The chemical problem at this site was to satisfy two kinds of surface at once: a strand with backbone groups available for hydrogen bonding, and a largely hydrophobic spread of side chains around it, bordered by charges. The target was a DUF5615 domain-containing protein from Leptospira, and the binder was a nanobody (VHH).

Target sequence: MLLYDANLSPNLVEHLSDIFPNSKHVFSLGIQSSDELIWEKAYEKKLIIVTKDNDFNKILEKKGFPPKIIQIKRGNCSTSSVVTLLKENCETIIAFTKNPEAGILFLV

Starting nanobody: QVQLVESGGGMVQPGGSLRLSCAASGFTVRDSFMHWVRRAPGKGPEWVSTILPGSDDTYYADSVKGRFTISRDNAKNTLYLQMNSLKPEDTALYYCAKSNYAYIFGGGPYDYWGQGTQVTVSS

Every structure and effect described here came from a computer prediction of the interface, and none was measured. Numbering is sequential along each chain and follows no antibody scheme. Each substitution was made in the parent, meaning the best binder up to that point.

In the starting model, CDR3 residues A102 and I104 paired their backbones with the target strand running from G103 to L107. The binder's F33, L52, Y59 and I104 gathered around target F106, while its Y101, Y103 and F105 reached the neighbouring helices.

## Trial 1: I104P

On this prediction, I104P would make binding much weaker. In the parent, this CDR3 isoleucine made backbone hydrogen bonds with target G103 and I104 and lay against target I104 and F106. The proline variant could not be placed reliably. Proline has no amide hydrogen to donate and restricts the backbone, so it probably disrupted the strand pairing.

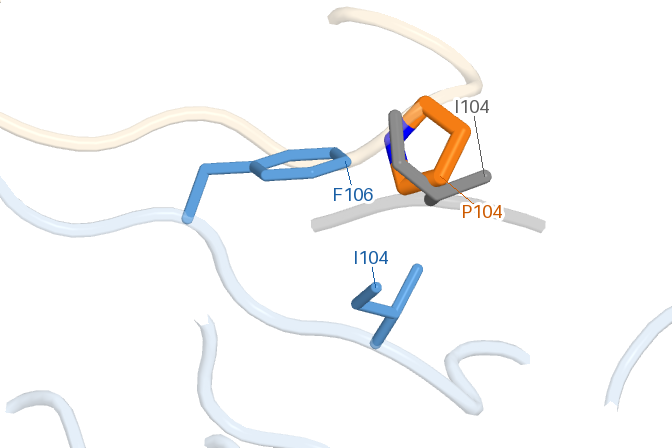
Binder I104P beside target I104 and F106, with the old side chain in gray, the new one in orange and target residues in blue. Each close-up shows one of several predicted models, with close polar atoms joined by dashes; the text counts only contacts that most of the models share.

## Trial 2: N100M

Once N100M was introduced, predicted binding was neither tighter nor weaker, and the parent was kept. Asparagine at this CDR3 position only grazed target V108, as did methionine. A hydrophobic side chain helps mainly when it gets buried, and this one apparently found little to cover.

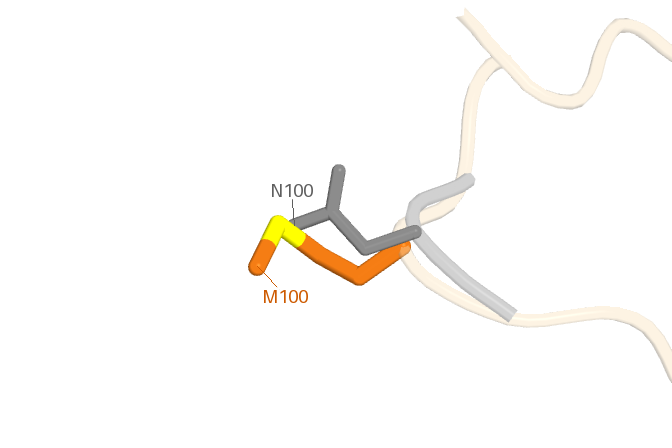
Binder N100M, with no target residue near enough to be drawn.

## Trial 3: Y103H

The binder bearing Y103H was predicted to stick less well than the parent. The CDR3 tyrosine had rested among target T92, F96, A102 and L105, hydrogen bonding to the backbones of T92 and F96. Histidine gave no dependable model of the complex. Its smaller, more polar ring was probably a poorer match for that mostly nonpolar pocket.

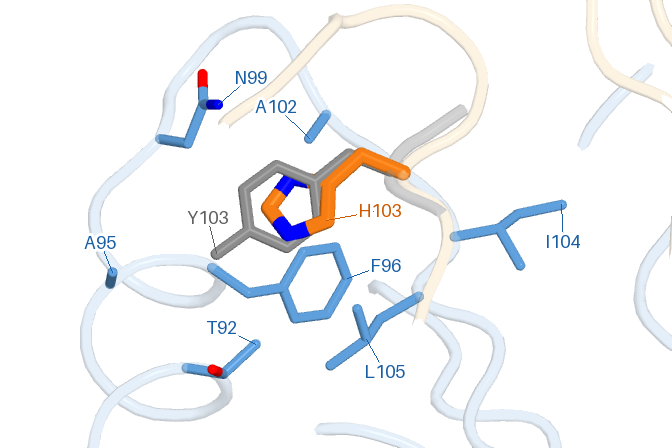
Binder Y103H among target residues including T92, F96, A102 and L105.

## Trial 4: L52F

The prediction for L52F was much weaker binding. Leucine in CDR2 had been one of the side chains surrounding target F106, and with phenylalanine the binding geometry became uncertain. Two aromatic rings can pack well given room, but this larger, stiffer side chain may have crowded a space already shared with other binder residues.

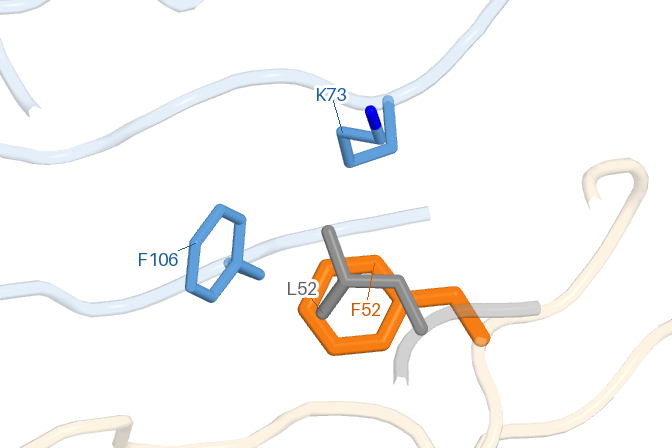
Binder L52F next to target K73 and F106.

## Trial 5: F105Y

With F105Y introduced, the nanobody became a tighter binder in the model, and this variant became the parent. Phenylalanine at this CDR3 position had leaned on target L60. Tyrosine kept that contact and also reached target F65 and I104.

No hydrogen bond appeared for the added hydroxyl. The gain more likely came from the ring settling across more of the hydrophobic patch between the target's helix and strand.

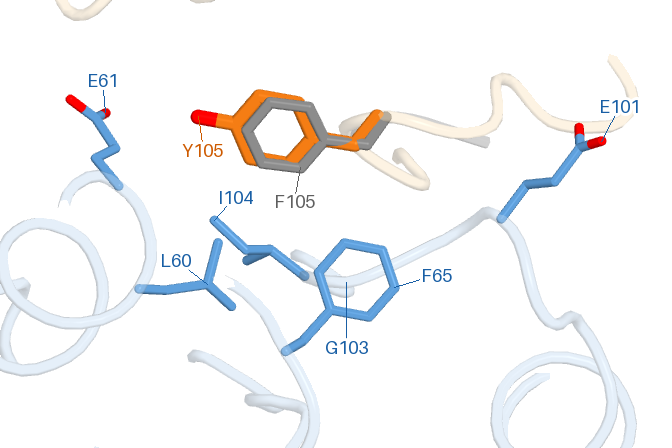
Binder F105Y with nearby target residues, including L60, F65 and I104.

## Trial 6: I104L

The binder carrying I104L was expected to hold the target far less well than the parent. Isoleucine had combined backbone pairing with packing against target I104 and F106, whereas leucine yielded no trustworthy arrangement. The two are isomers with the same backbone groups, which pointed to shape. Isoleucine branches at the beta carbon, a feature that favors an extended strand.

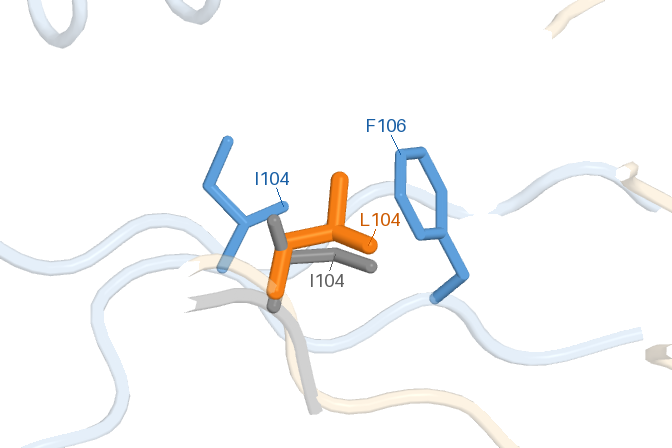
Binder I104L against target I104 and F106.

## Trial 7: Y105Q

According to the model, Y105Q would weaken binding greatly. The parent's tyrosine covered target L60, F65 and I104, and the glutamine variant had no clear placement. Glutamine retained a polar tip but lacked the broad ring, suggesting that the ring was what this patch needed.

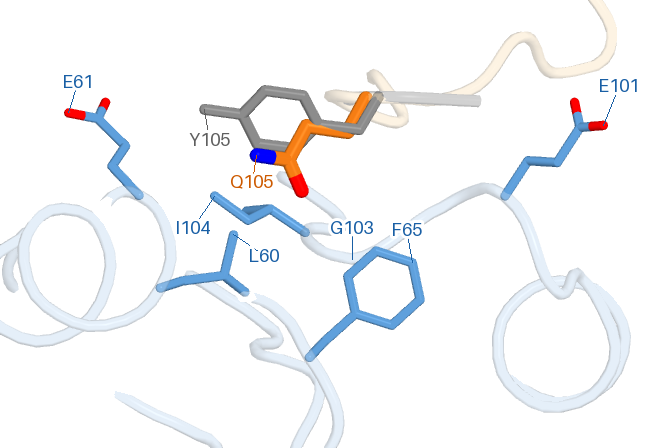
Binder Y105Q in the region of target L60, F65 and I104.

## Trial 8: Y101M

Once Y101M was in place, computed binding became far weaker. Tyrosine in CDR3 had touched target T92 and L105, while methionine retained only T92. Elsewhere, a salt bridge between binder D57 and target K73 disappeared. Either loss might have contributed, although the contacts alone did not establish the cause.

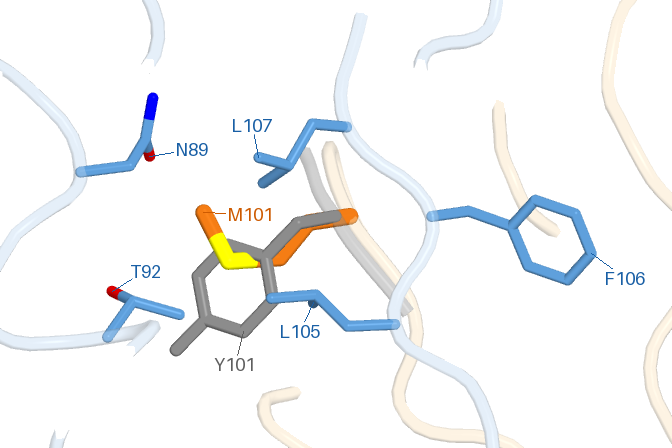
Binder Y101M near target N89, T92, L105, F106 and L107.

## Trial 9: Y105V

The nanobody bearing Y105V was predicted to bind far worse than the parent, and its position on the target was unresolved. Valine is hydrophobic, but it was probably too short to span target L60, F65 and I104 as tyrosine had. Nonpolar character alone did not seem to be enough here.

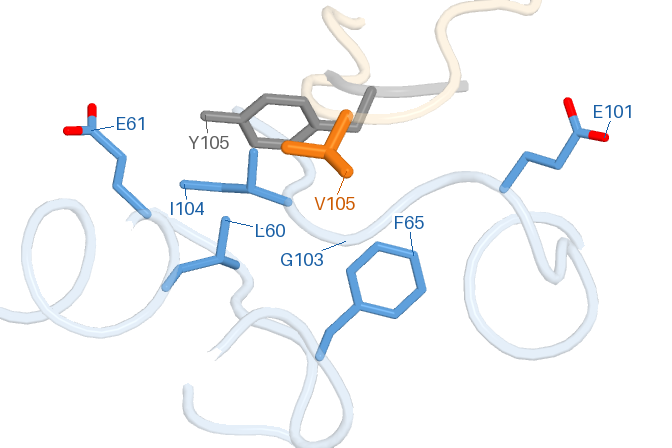
Binder Y105V with target L60, F65, I104 and their neighbours.

## Trial 10: Y101A

On this prediction, Y101A would make binding stronger, and it was carried forward alongside F105Y. Where tyrosine had packed against target T92 and L105, alanine only brushed T92, L105, F106 and L107. Binder P109 now met target T92. The binder also lost the D57 salt bridge to target K73, the Y59 hydrogen bond to target N57, and the Y103 hydrogen bond to the backbone of target F96.

Those contacts did not readily explain a gain. They also cast doubt on blaming the methionine result on lost packing or the salt bridge, since alanine gave up both. Possibly a small residue let CDR3 settle differently, while methionine kept much of tyrosine's bulk without its fit.

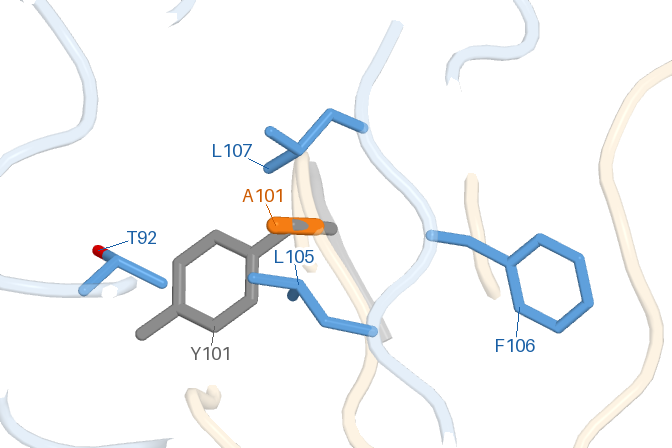
Binder Y101A facing target T92, L105, F106 and L107.

## Trial 11: Y105K

With Y105K, the design became a much weaker binder by prediction. In this parent the tyrosine lay against target L60, and no reliable complex emerged with lysine. Although target E61 was nearby as a possible charge partner, a flexible, charged chain was apparently a poor replacement for a ring on this hydrophobic surface.

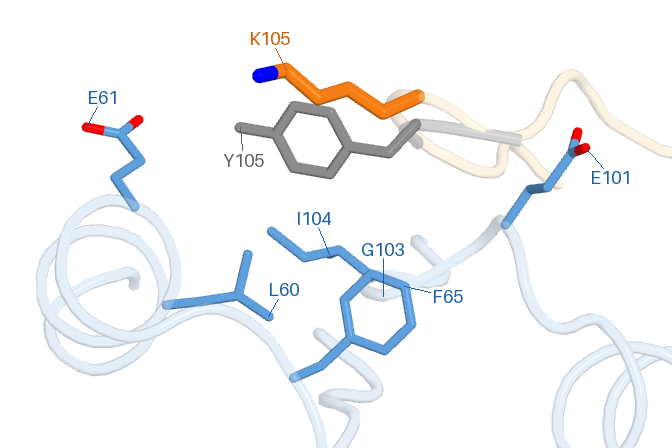
Binder Y105K near target residues including L60, E61, F65 and E101.

## Trial 12: N100K

The binder bearing N100K was predicted to stick better than the parent, so the substitution joined F105Y and Y101A. Lysine, like asparagine, made only glancing contact with target V108. The visible change lay elsewhere, in the return of the salt bridge from binder D57 to target K73.

Because methionine had made no difference here, length alone seemed an unlikely explanation. The positive charge may have acted indirectly, through longer-range electrostatics or loop conformation, but the lysine's own contacts did not account for the result.

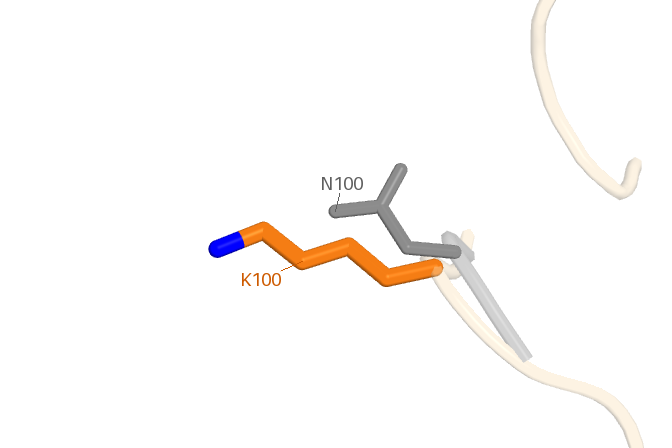
Binder N100K, with no target residue close enough to appear.

## Trial 13: A102F

The model indicated that A102F would make binding far weaker. The CDR3 alanine had shared a backbone hydrogen bond with target F106, and the phenylalanine variant could not be positioned with confidence. Backbone pairing brings two chains close together, so there may have been no room for a ring in place of a methyl group.

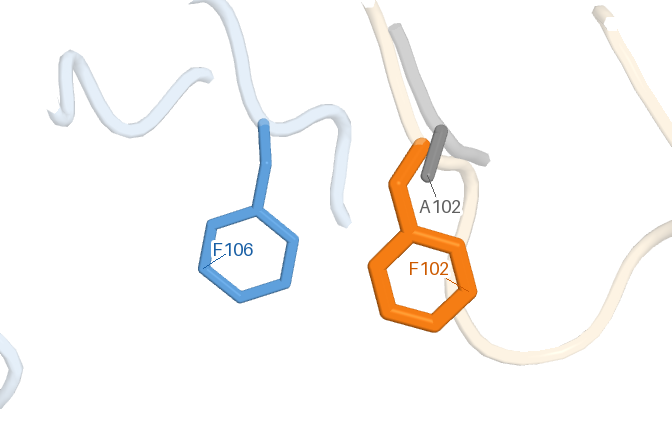
Binder A102F beside target F106.

## Trial 14: A102D

Once A102D was introduced, predicted affinity fell steeply. No convincing complex remained in which to check alanine's backbone bond to target F106. Aspartate is much smaller than phenylalanine, but it is costly to strip of water and is a poor strand former. Together, the two substitutions suggested a need for something small and uncharged.

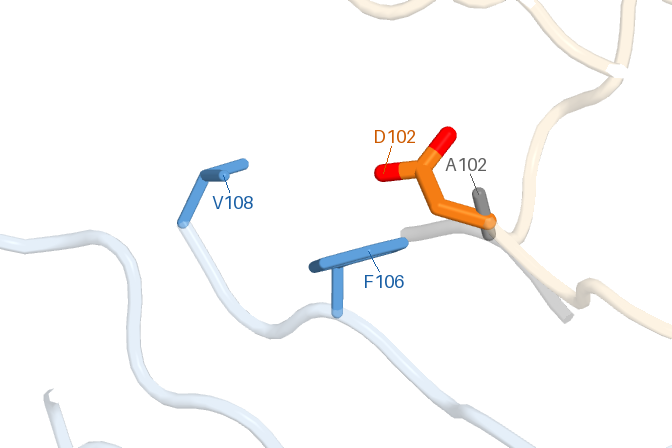
Binder A102D beside target F106 and V108.

## Trial 15: I104L

The binder bearing I104L, this time alongside Y101A and N100K, was computed to stick far worse than the parent. Leucine kept isoleucine's backbone bonds to target G103 and I104 and its packing against target I104 and F106. Binder Y103 regained its hydrogen bond to the backbone of target F96, while binder Y105 lost contact with target F65.

That modest exchange did not fully explain so large a drop. Still, leucine had now fared badly in two backgrounds, consistent with isoleucine's branching helping to set the shape of this segment.

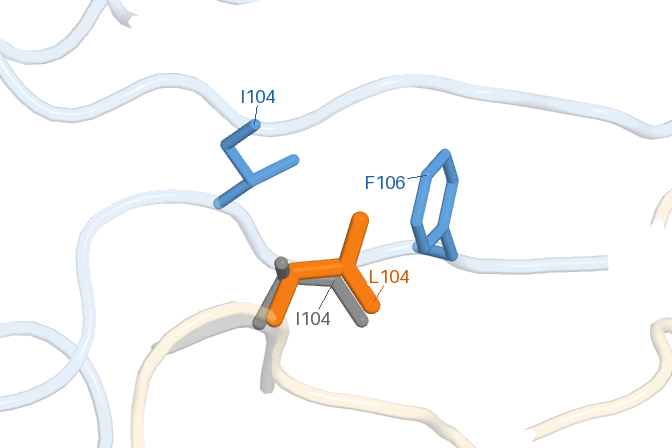
Binder I104L in the later parent, with target I104 and F106.

## Trial 16: F33R

By this prediction, F33R would weaken binding severely. The CDR1 phenylalanine had covered target F106 and V108, and the arginine variant had no well-defined bound arrangement. The substitution probably removed useful hydrophobic packing, and it may also have brought a positive charge uncomfortably near target K73.

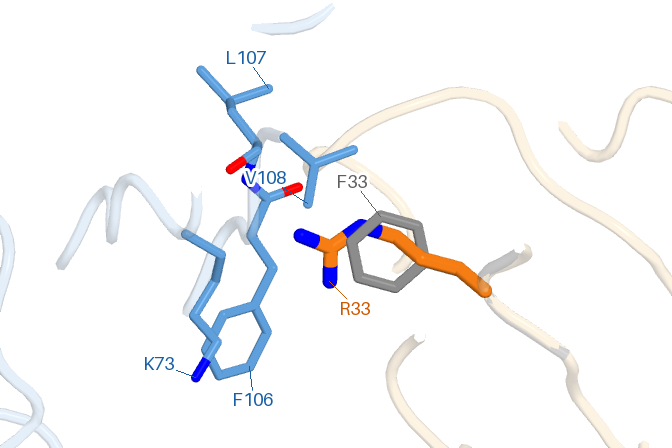
Binder F33R, laid onto the parent's pose, with target K73, F106, L107 and V108.

## Trial 17: Y103F

With Y103F introduced, modelled binding stayed about the same, and the parent kept its tyrosine. Phenylalanine gave up the hydrogen bond to the backbone of target T92, preserved the packing against target T92, F96, A102 and L105, and added A95. The hydroxyl therefore looked dispensable, either because it contributed little or because the extra packing made up for it.

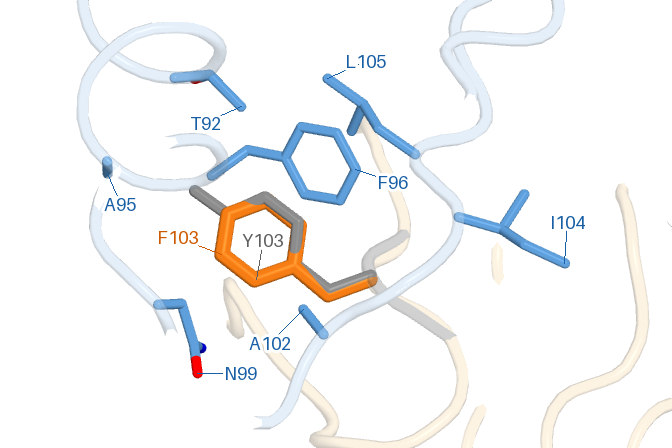
Binder Y103F among target residues including T92, A95, F96 and L105.

## Trial 18: Y103M

The binder carrying Y103M was expected to bind less well than the parent. Methionine contacted target A95, F96 and A102, but lost tyrosine's packing against target T92 and L105 along with the hydrogen bond. Since phenylalanine had managed without that bond, incomplete filling of the pocket was the likelier cause. A preference for a large, mostly nonpolar ring would also fit the histidine result.

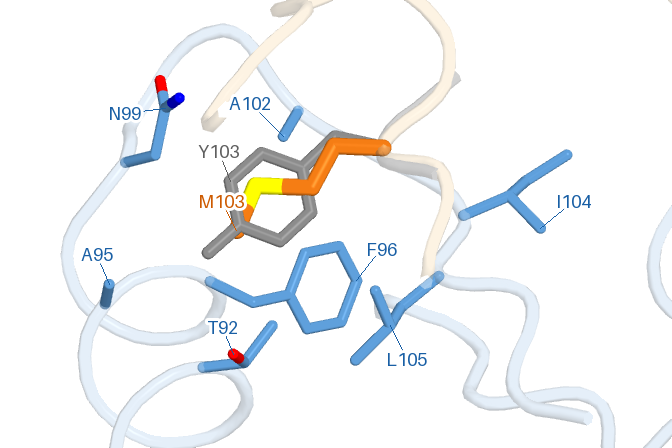
Binder Y103M with target T92, A95, F96, A102 and neighbouring residues.

## Trial 19: Y105N

On this prediction, Y105N would make binding much weaker. The parent's tyrosine rested on target L60 and F65 and made a backbone hydrogen bond with target A102. With asparagine, the model settled on no reliable complex. Short and polar, it presumably left the patch uncovered, in keeping with the other nonaromatic residues tried here.

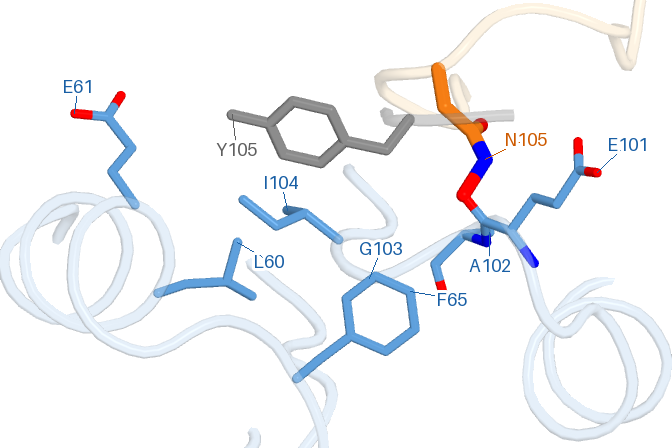
Binder Y105N near target residues including L60, F65 and A102.

## The best design and what the predictions favored

The best design combined N100K, Y101A and F105Y. It was predicted to bind far better than the starting nanobody, and its interface was modelled with confidence.

Final nanobody: QVQLVESGGGMVQPGGSLRLSCAASGFTVRDSFMHWVRRAPGKGPEWVSTILPGSDDTYYADSVKGRFTISRDNAKNTLYLQMNSLKPEDTALYYCAKSKAAYIYGGGPYDYWGQGTQVTVSS

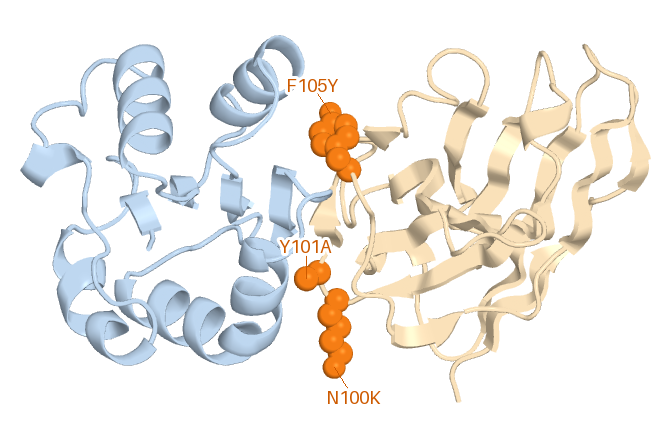
The whole final complex, with the target in pale blue, the binder in pale orange, and the side chains changed by N100K, Y101A and F105Y as orange spheres.

The predictions favored an interface carried by binder residues 102 to 105, with backbone hydrogen bonds along the target strand and side chains fitted to the surfaces beside it. That meant small, uncharged alanine at 102, tyrosine or phenylalanine at 103 for the pocket by target T92 and F96, and beta-branched isoleucine at 104. Position 105 called for an aromatic ring, preferably tyrosine, over target L60 and F65.

Around that segment, binder F33, L52 and Y59 enclosed target F106, and binder D57 paired with target K73. At the fringe of the binder's interface, alanine at 101 and lysine at 100 were preferred despite making little direct contact, for reasons that remained uncertain.

The changes to avoid in the binder, on these predictions, were proline or leucine at 104, bulk or negative charge at 102, histidine or methionine at 103, and loss of the ring at 105. Phenylalanine at 52, arginine at 33 and methionine at 101 were also strongly disfavored. Hydrophobic side chains appeared to suit this site only when their size and shape matched the space available.